Engineer: How does a binder cover a helical surface where exposed hydrocarbon sits among acidic and basic side chains, which are costly to bury without partners? That is the problem on 2-desacetyl-2-hydroxyethyl bacteriochlorophyllide A dehydrogenase from Desulforamulus putei.

The target is: MDVACLVEPLAVCVHAVRKSILKAGDTVAVLGGGPIGLLTAITARYAGASRVFVTEVSESRRDLARSLGFTVIDASQDPEAEILSLTRGNGADVVYEAAGVPATATLATRLVKITGQIVIVGVFKEPAKVDLQAVNFRELSLIGVRVYTPRDYEVAIDMLIKNQEIGRVISHKLPLEQAQEGIELMRGTGHSMKILLQP

The starting nanobody is: QVQLQESGGGLVQAGGSLRLSCVASGRSISNWLSVWFRQAPGKERKFVAAIRGDGTLYAESVKGRFTISRDNAKNTVHLQMNSLKPEDTAVYYCHSFDTDSDEEYWGKGTQVTVSS

In silico complex, binder last:
Amino acid sequence: MDVACLVEPLAVCVHAVRKSILKAGDTVAVLGGGPIGLLTAITARYAGASRVFVTEVSESRRDLARSLGFTVIDASQDPEAEILSLTRGNGADVVYEAAGVPATATLATRLVKITGQIVIVGVFKEPAKVDLQAVNFRELSLIGVRVYTPRDYEVAIDMLIKNQEIGRVISHKLPLEQAQEGIELMRGTGHSMKILLQP
Amino acid sequence: QVQLQESGGGLVQAGGSLRLSCVASGRSISNWLSVWFRQAPGKERKFVAAIRGDGTLYAESVKGRFTISRDNAKNTVHLQMNSLKPEDTAVYYCHSFDTDSDEEYWGKGTQVTVSS
């Protein structure tokens, strides 16, 4: 068991949440229940989100998200209708896209409330279609995030010290290889870990 | 301002032990997050161990062999390194973070070389 292997993936998620407009008490939807999605959900809850929804197509990943205390939504069963029902028709204040696939890129604009924010955390291998009419007409904010800063890395370490049991469950139950590959892709377009961790 | 100074590095045979110290001057770091990183030649700087309050976190490659600790009276963070391996060869850096001001500080590093 090595919760320390989660520091870098968690730092990405800390960066995403710290760049977002999330405020204490907000409702959050996280699209994708893989390592990045669950760590983003944990970070949003840590930052004060009062409700965190996780959408996911895989039953085993939904079971894990549920065991961590999140409200879980089957992404194969009309997730828009379910989230709108749970939010009295408004949607989430912030949506974190954490799967990096076309389906979640399309879904994101349907789940966020008017004037809300979509944060792209997932790494897309190809361009994806986004409903720009929705972005325009609902005054949505759409932001990208990349890797993390030294501050985000330190916050991630502190979080794992305080929450080691959760980190052990995630590191034991989820393969981290795809999350690490995504981080390396982001580094190839920007800063290296060496630069981010030096004075 | 805070200054961090590492000491205790050196050359040691595989299986041996070393104890690194990171002494802080200026202000107390007792409530801070303190971290040891290491950097092998040609490699990225890597996490080794962290301490805040009573909580610790270790990289898997050192768990069970290294122990991070704090001596608040001396404003010092230690890294006890046992059962050293050649792959532990690196420059070890002390890093401390002031959670109240978001300021971070780095030491200049101490060389650890483990011969086979």

Analyst: All structures and shifts in binding here come from computation, with no measurement to confirm them. Numbering is sequential along each chain rather than by an antibody scheme. Every change is in the binder, and the parent is the best design so far.

Engineer: What about tyrosine 58 to valine with alanine 59 to arginine, in CDR2?

Analyst: The mutant is predicted to bind worse. Both old residues only graze target Asp2 and Ala4, and Arg59 keeps just Ala4. The cost may be indirect: binder Glu60 loses its backbone hydrogen bond to target Asp2, and binder Trp106 leaves target Leu197.

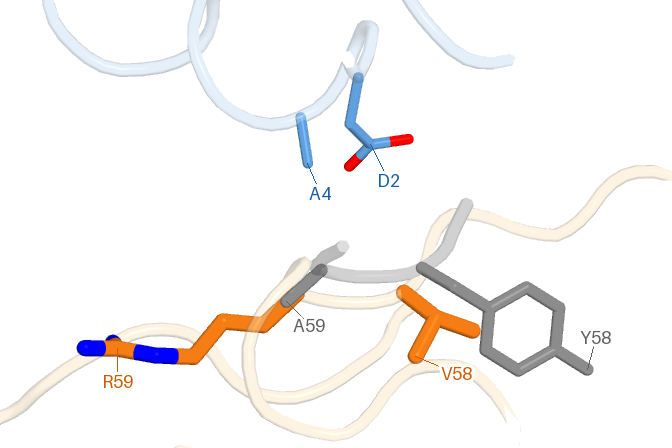
Tyrosine 58 to valine and alanine 59 to arginine near target Asp2 and Ala4, with old side chains gray, new ones orange and target residues blue. Here and below, any dashes link polar atoms that lie close in one sampled model; a bond that most other predictions lack is treated as absent in the text.

Engineer: And aspartate 102 to tryptophan with glutamate 104 to tryptophan, in CDR3?

Analyst: The modelled interaction gets much weaker, and no reliable complex emerges. Replacing Glu104 removes a like charge near target Glu154, but replacing Asp102 sacrifices a salt bridge to target Arg151. That loss, or the two bulky rings, could be responsible.

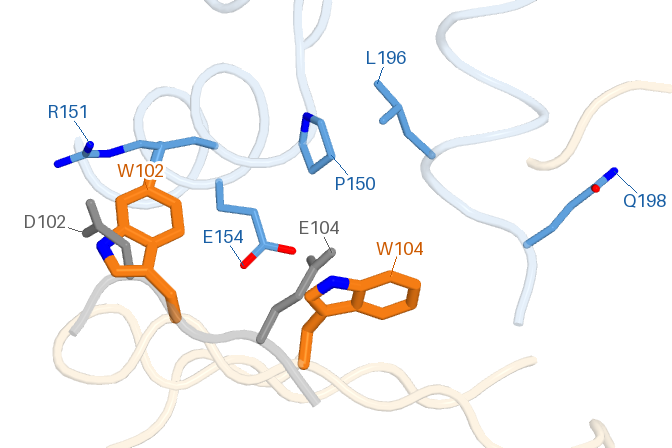
Aspartate 102 and glutamate 104 to tryptophan, near target Pro150, Arg151 and Glu154.

Engineer: Take glycine 55 to lysine and leucine 57 to glutamine in CDR2, plus phenylalanine 97 to tyrosine and aspartate 102 to proline in CDR3.

Analyst: That is a far poorer predicted binder, with no dependable placement. In the parent, Leu57 rests on target Leu160, Phe97 lies against target Arg151 and Glu154, and Asp102 makes its salt bridge. With so much disturbed, no single change takes the blame.

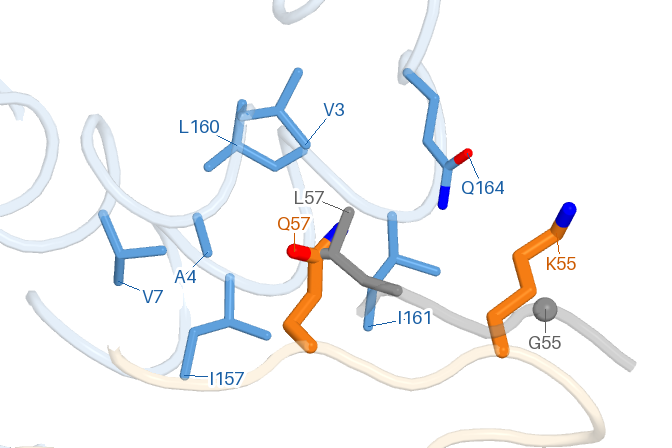
Leucine 57 to glutamine and glycine 55 to lysine, near target Leu160 and Ile161.

Engineer: How about arginine 52 to histidine in CDR2, with glutamate 104 to methionine?

Analyst: The predicted effect is positive, and this becomes the parent. Arg52 forms a salt bridge with target Asp158 but sits near target Lys162, whereas His52 simply hydrogen-bonds to Asp158. Met104 removes the acid beside target Glu154 and leans on target Pro150. Both changes plausibly relieve repulsion, though their shares are unknown.

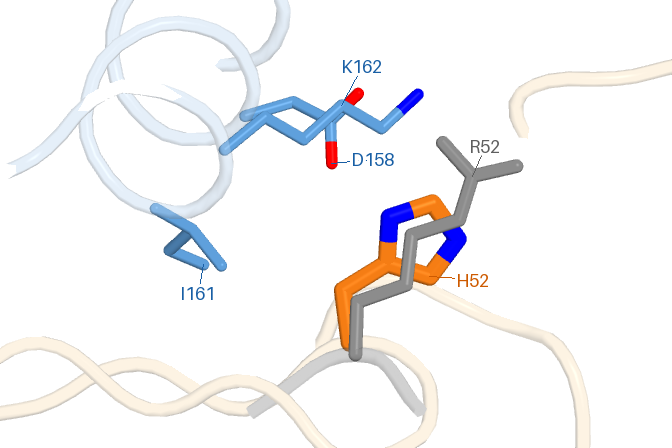
Arginine 52 to histidine, beside target Asp158, Ile161 and Lys162.

Engineer: What comes of threonine 56 to proline with leucine 57 to lysine?

Analyst: It is predicted to bind far worse, and its position is uncertain. In this parent, the Thr56 backbone hydrogen-bonds to target Gln164 and Leu57 contacts target Ile161. Proline may distort that backbone, while lysine would bring charge to a nonpolar patch.

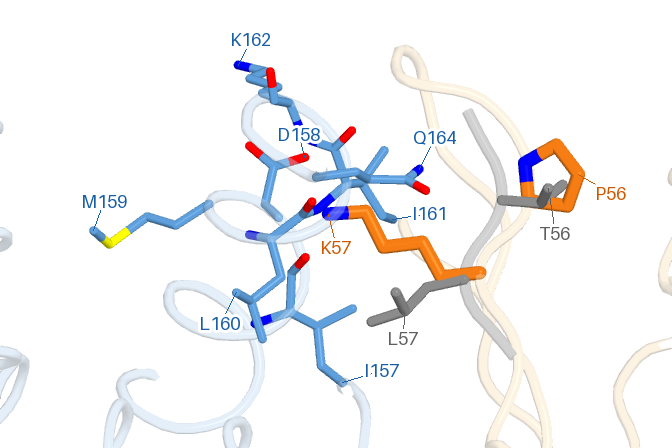
Leucine 57 to lysine and threonine 56 to proline, overlaid on the parent's pose near target Ile161 and Gln164.

Engineer: And leucine 33 to arginine in CDR1, with aspartate 102 to lysine?

Analyst: The predicted effect is strongly negative, leaving no trustworthy arrangement. The parent's Leu33 covers target Glu154 and Ile157, and arginine may suit that isoleucine poorly. Lys102 would also face target Arg151 with a like charge in place of an opposite one.

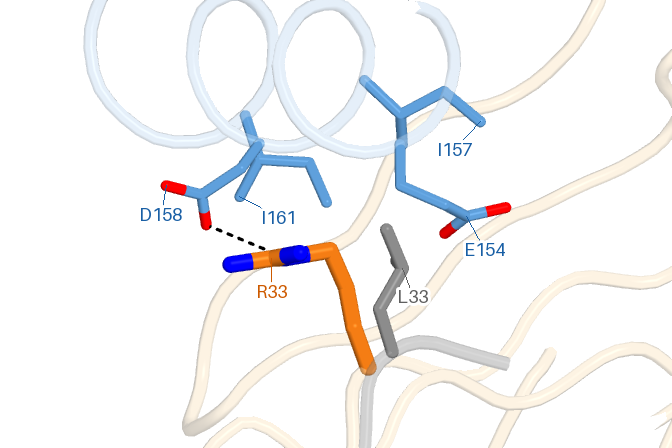
Leucine 33 to arginine, near target Glu154, Ile157 and Asp158.

Engineer: What about glycine 55 to aspartate with threonine 56 to isoleucine?

Analyst: The modelled interaction gets weaker. Asp55 sits against target Ile161, which glycine only brushes, and Ile56 keeps the backbone bond to target Gln164. Binder Leu33 shifts from target Glu154 to Asp158, while binder Glu44 gains a salt bridge to target Arg187. These contacts do not clearly explain the decline.

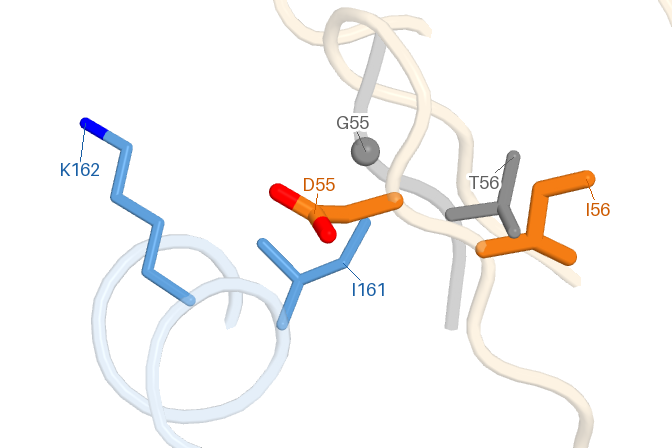
Threonine 56 to isoleucine and glycine 55 to aspartate, near target Ile161 and Lys162.

Engineer: What does leucine 57 to alanine do alone?

Analyst: It gives a much poorer predicted binder that cannot be placed with confidence. Leu57 reaches target Ile161, and a methyl group is probably too short to cover that hydrophobic surface. Here the loss belongs to one side chain.

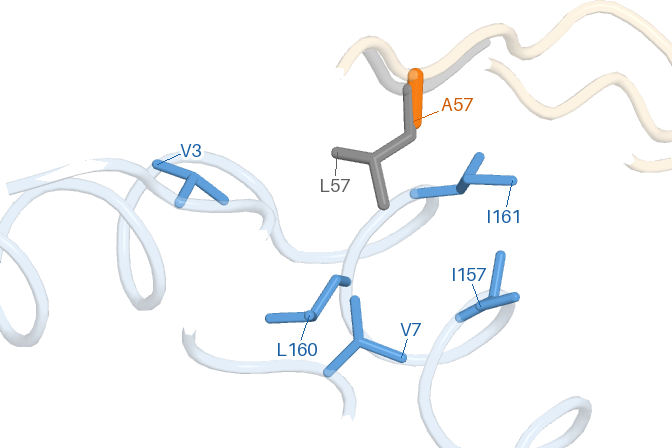
Leucine 57 to alanine, overlaid on the parent's pose near target Val3, Leu160 and Ile161.

Engineer: And methionine 104 to arginine alone?

Analyst: The modelled interaction gets stronger, so Arg104 is carried forward. It keeps methionine's contact with target Pro150 and adds packing and a salt bridge with target Glu154. Binder Leu57 also picks up target Val3. The likely gain is charge pairing, at a position that starts out acid against acid.

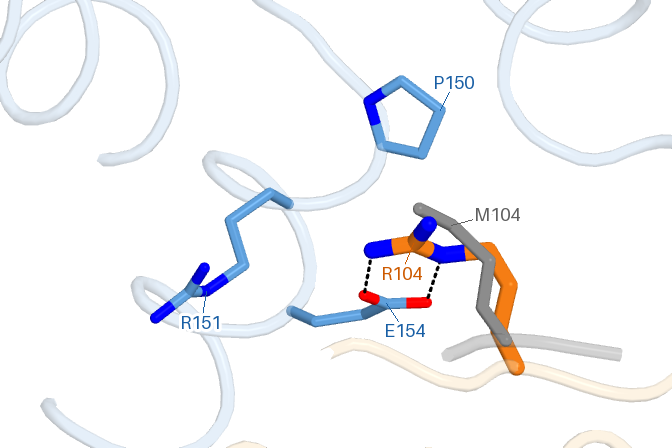
Methionine 104 to arginine, beside target Pro150, Arg151 and Glu154.

Engineer: How about alanine 50 to asparagine in CDR2, with histidine 95 to phenylalanine in CDR3?

Analyst: It is predicted to bind much worse, with no credible fit to the target, and neither change is kept. Phenylalanine cannot make the hydrogen bond from His95 to target Glu154. Ala50 skims target Ile157 and Ile161, where a larger polar group may sit badly.

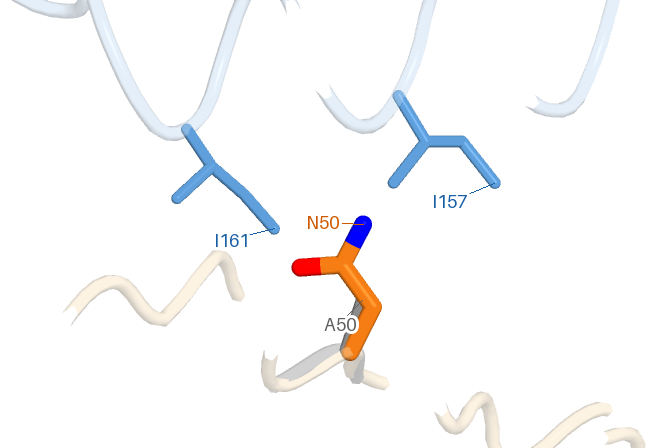
Alanine 50 to asparagine, overlaid on the parent's pose near target Ile157 and Ile161.

Engineer: Consider tryptophan 32 to phenylalanine in CDR1, with phenylalanine 97 to tyrosine, threonine 99 to isoleucine and aspartate 100 to arginine in CDR3.

Analyst: This mutant is predicted to bind better, and all four changes enter the parent. Tyr97 still lies against target Glu154 but trades packing for a hydrogen bond with target Arg151. Position 99 moves its glancing contact from target Arg151 to Asp158, and positions 32 and 100 have no lasting partner before or after. The gain comes despite binder Asp102 now lying near target Glu154. The new hydrogen bond is a plausible cause, but nothing isolates it.

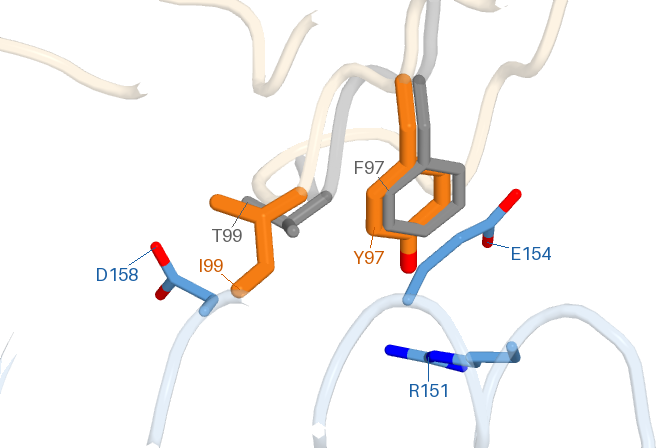
Phenylalanine 97 to tyrosine and threonine 99 to isoleucine, near target Arg151, Glu154 and Asp158.

Engineer: What about leucine 33 to methionine, with isoleucine 51 to phenylalanine, leucine 57 to phenylalanine and tyrosine 58 to asparagine in CDR2?

Analyst: The predicted effect is sharply negative, and the binding geometry is unresolved. In the parent, Leu33 covers target Glu154 and Ile157, Leu57 now nestles against target Val3 and Ala4, and the other two make only faint contact. Both leucine replacements are hydrophobic, so shape may matter, although the other changes could upset the loop.

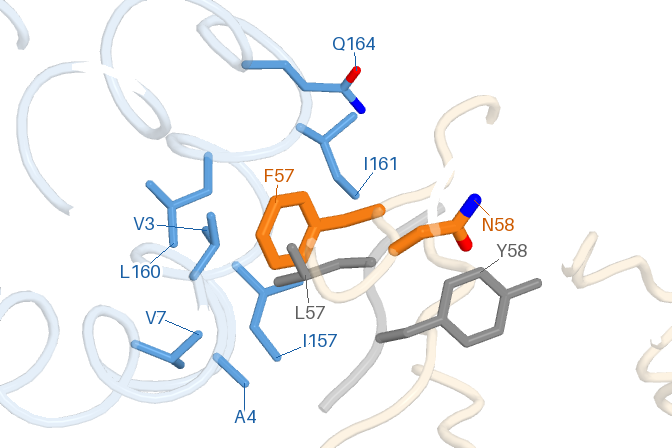
Leucine 57 to phenylalanine and tyrosine 58 to asparagine, near target Val3, Ala4 and Ile161.

Engineer: And glycine 55 to asparagine, leucine 57 to methionine, aspartate 102 to asparagine and arginine 104 to proline?

Analyst: The modelled interaction gets far weaker, and the binder shifts. Asn55 grazes target Ala4, Met57 moves to target Tyr148 and Tyr153, Asn102 meets target Gln164, and Pro104 has no stable partner. Both CDR3 salt bridges vanish, as does the one from binder Glu44 to target Arg187. These pairs may help set the orientation.

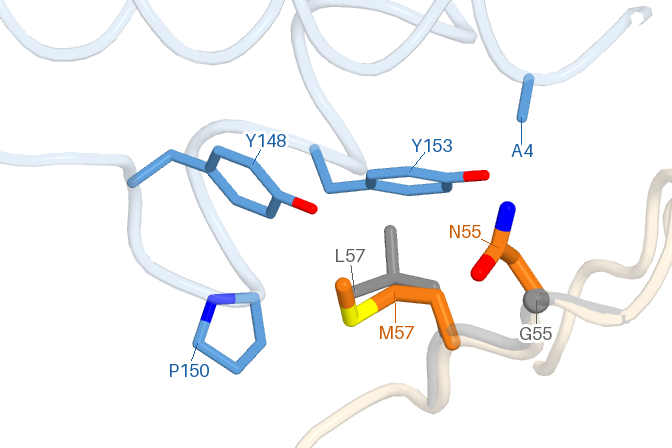
Leucine 57 to methionine and glycine 55 to asparagine near target Ala4, Tyr148 and Tyr153, with the parent overlaid on the new pose.

Engineer: What comes of leucine 33 to glycine with leucine 57 to histidine?

Analyst: The mutant is predicted to bind far worse, and where it sits is in doubt. Glycine leaves no side chain to cover target Glu154 and Ile157, while histidine would put a polar ring where Leu57 meets target Val3 and Ala4. Lost hydrophobic contact at either spot could account for the drop.

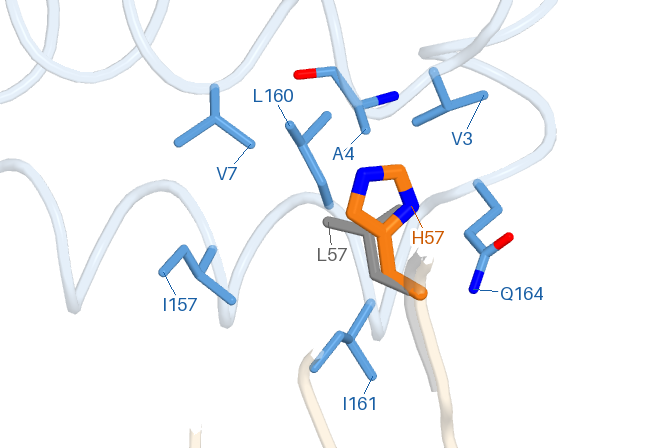
Leucine 57 to histidine, overlaid on the parent's pose near target Val3, Ala4 and Ile161.

Engineer: What about leucine 33 to tyrosine, glycine 55 to valine, tyrosine 58 to tryptophan and isoleucine 99 to tyrosine?

Analyst: It is a far poorer predicted binder despite new contacts. Tyr33 hydrogen-bonds to target Asp158, Tyr33 and Val55 meet target Ile161, and Tyr99 spreads over target Glu154, Val155 and Asp158. Trp58 stays peripheral. However, binder His52 loses its bond to Asp158, and binder Leu57 and Asp102 lose packing against target Ala4 and Arg151 respectively. The added bulk may displace more useful interactions.

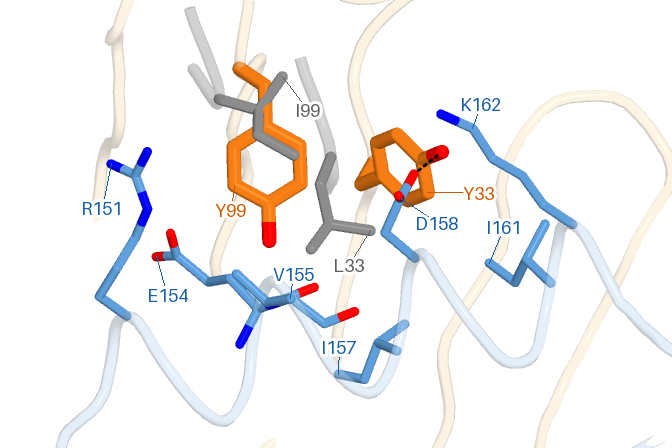
Isoleucine 99 and leucine 33 to tyrosine, near target Glu154, Val155, Asp158 and Ile161.

Engineer: Which design comes out best?

Analyst: The one with Phe32, His52, Tyr97, Ile99, Arg100 and Arg104. It is predicted to bind far better than the start, through a confidently modelled interface.

Its sequence is: QVQLQESGGGLVQAGGSLRLSCVASGRSISNFLSVWFRQAPGKERKFVAAIHGDGTLYAESVKGRFTISRDNAKNTVHLQMNSLKPEDTAVYYCHSYDIRSDERYWGKGTQVTVSS

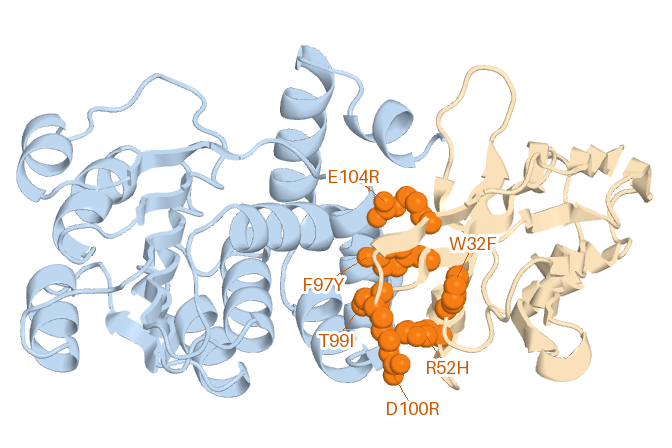
The final complex, with the target pale blue, the binder pale orange and side chains that differ from the start as orange spheres.

Engineer: So what does this target want from a binder?

Analyst: The predictions favor matched partners along its charged helix: binder Asp102 and Tyr97 for target Arg151, binder His95 and Arg104 for target Glu154, and binder His52 for target Asp158. Of these, only Arg104 has its benefit isolated.

They also favor leucine at binder position 57, against target Val3 and Ala4, and less certainly at 33, over target Ile157. Binder Val35, Phe37, Phe47 and Trp106 extend the nonpolar contact, while Glu44, Arg45 and the backbone at 56 and 60 add polar links.

They argue against an acid at 104, shrinking Leu57, and combinations that remove Asp102 or His95 or crowd the helix with large rings. Extra contacts alone do not make a better predicted binder.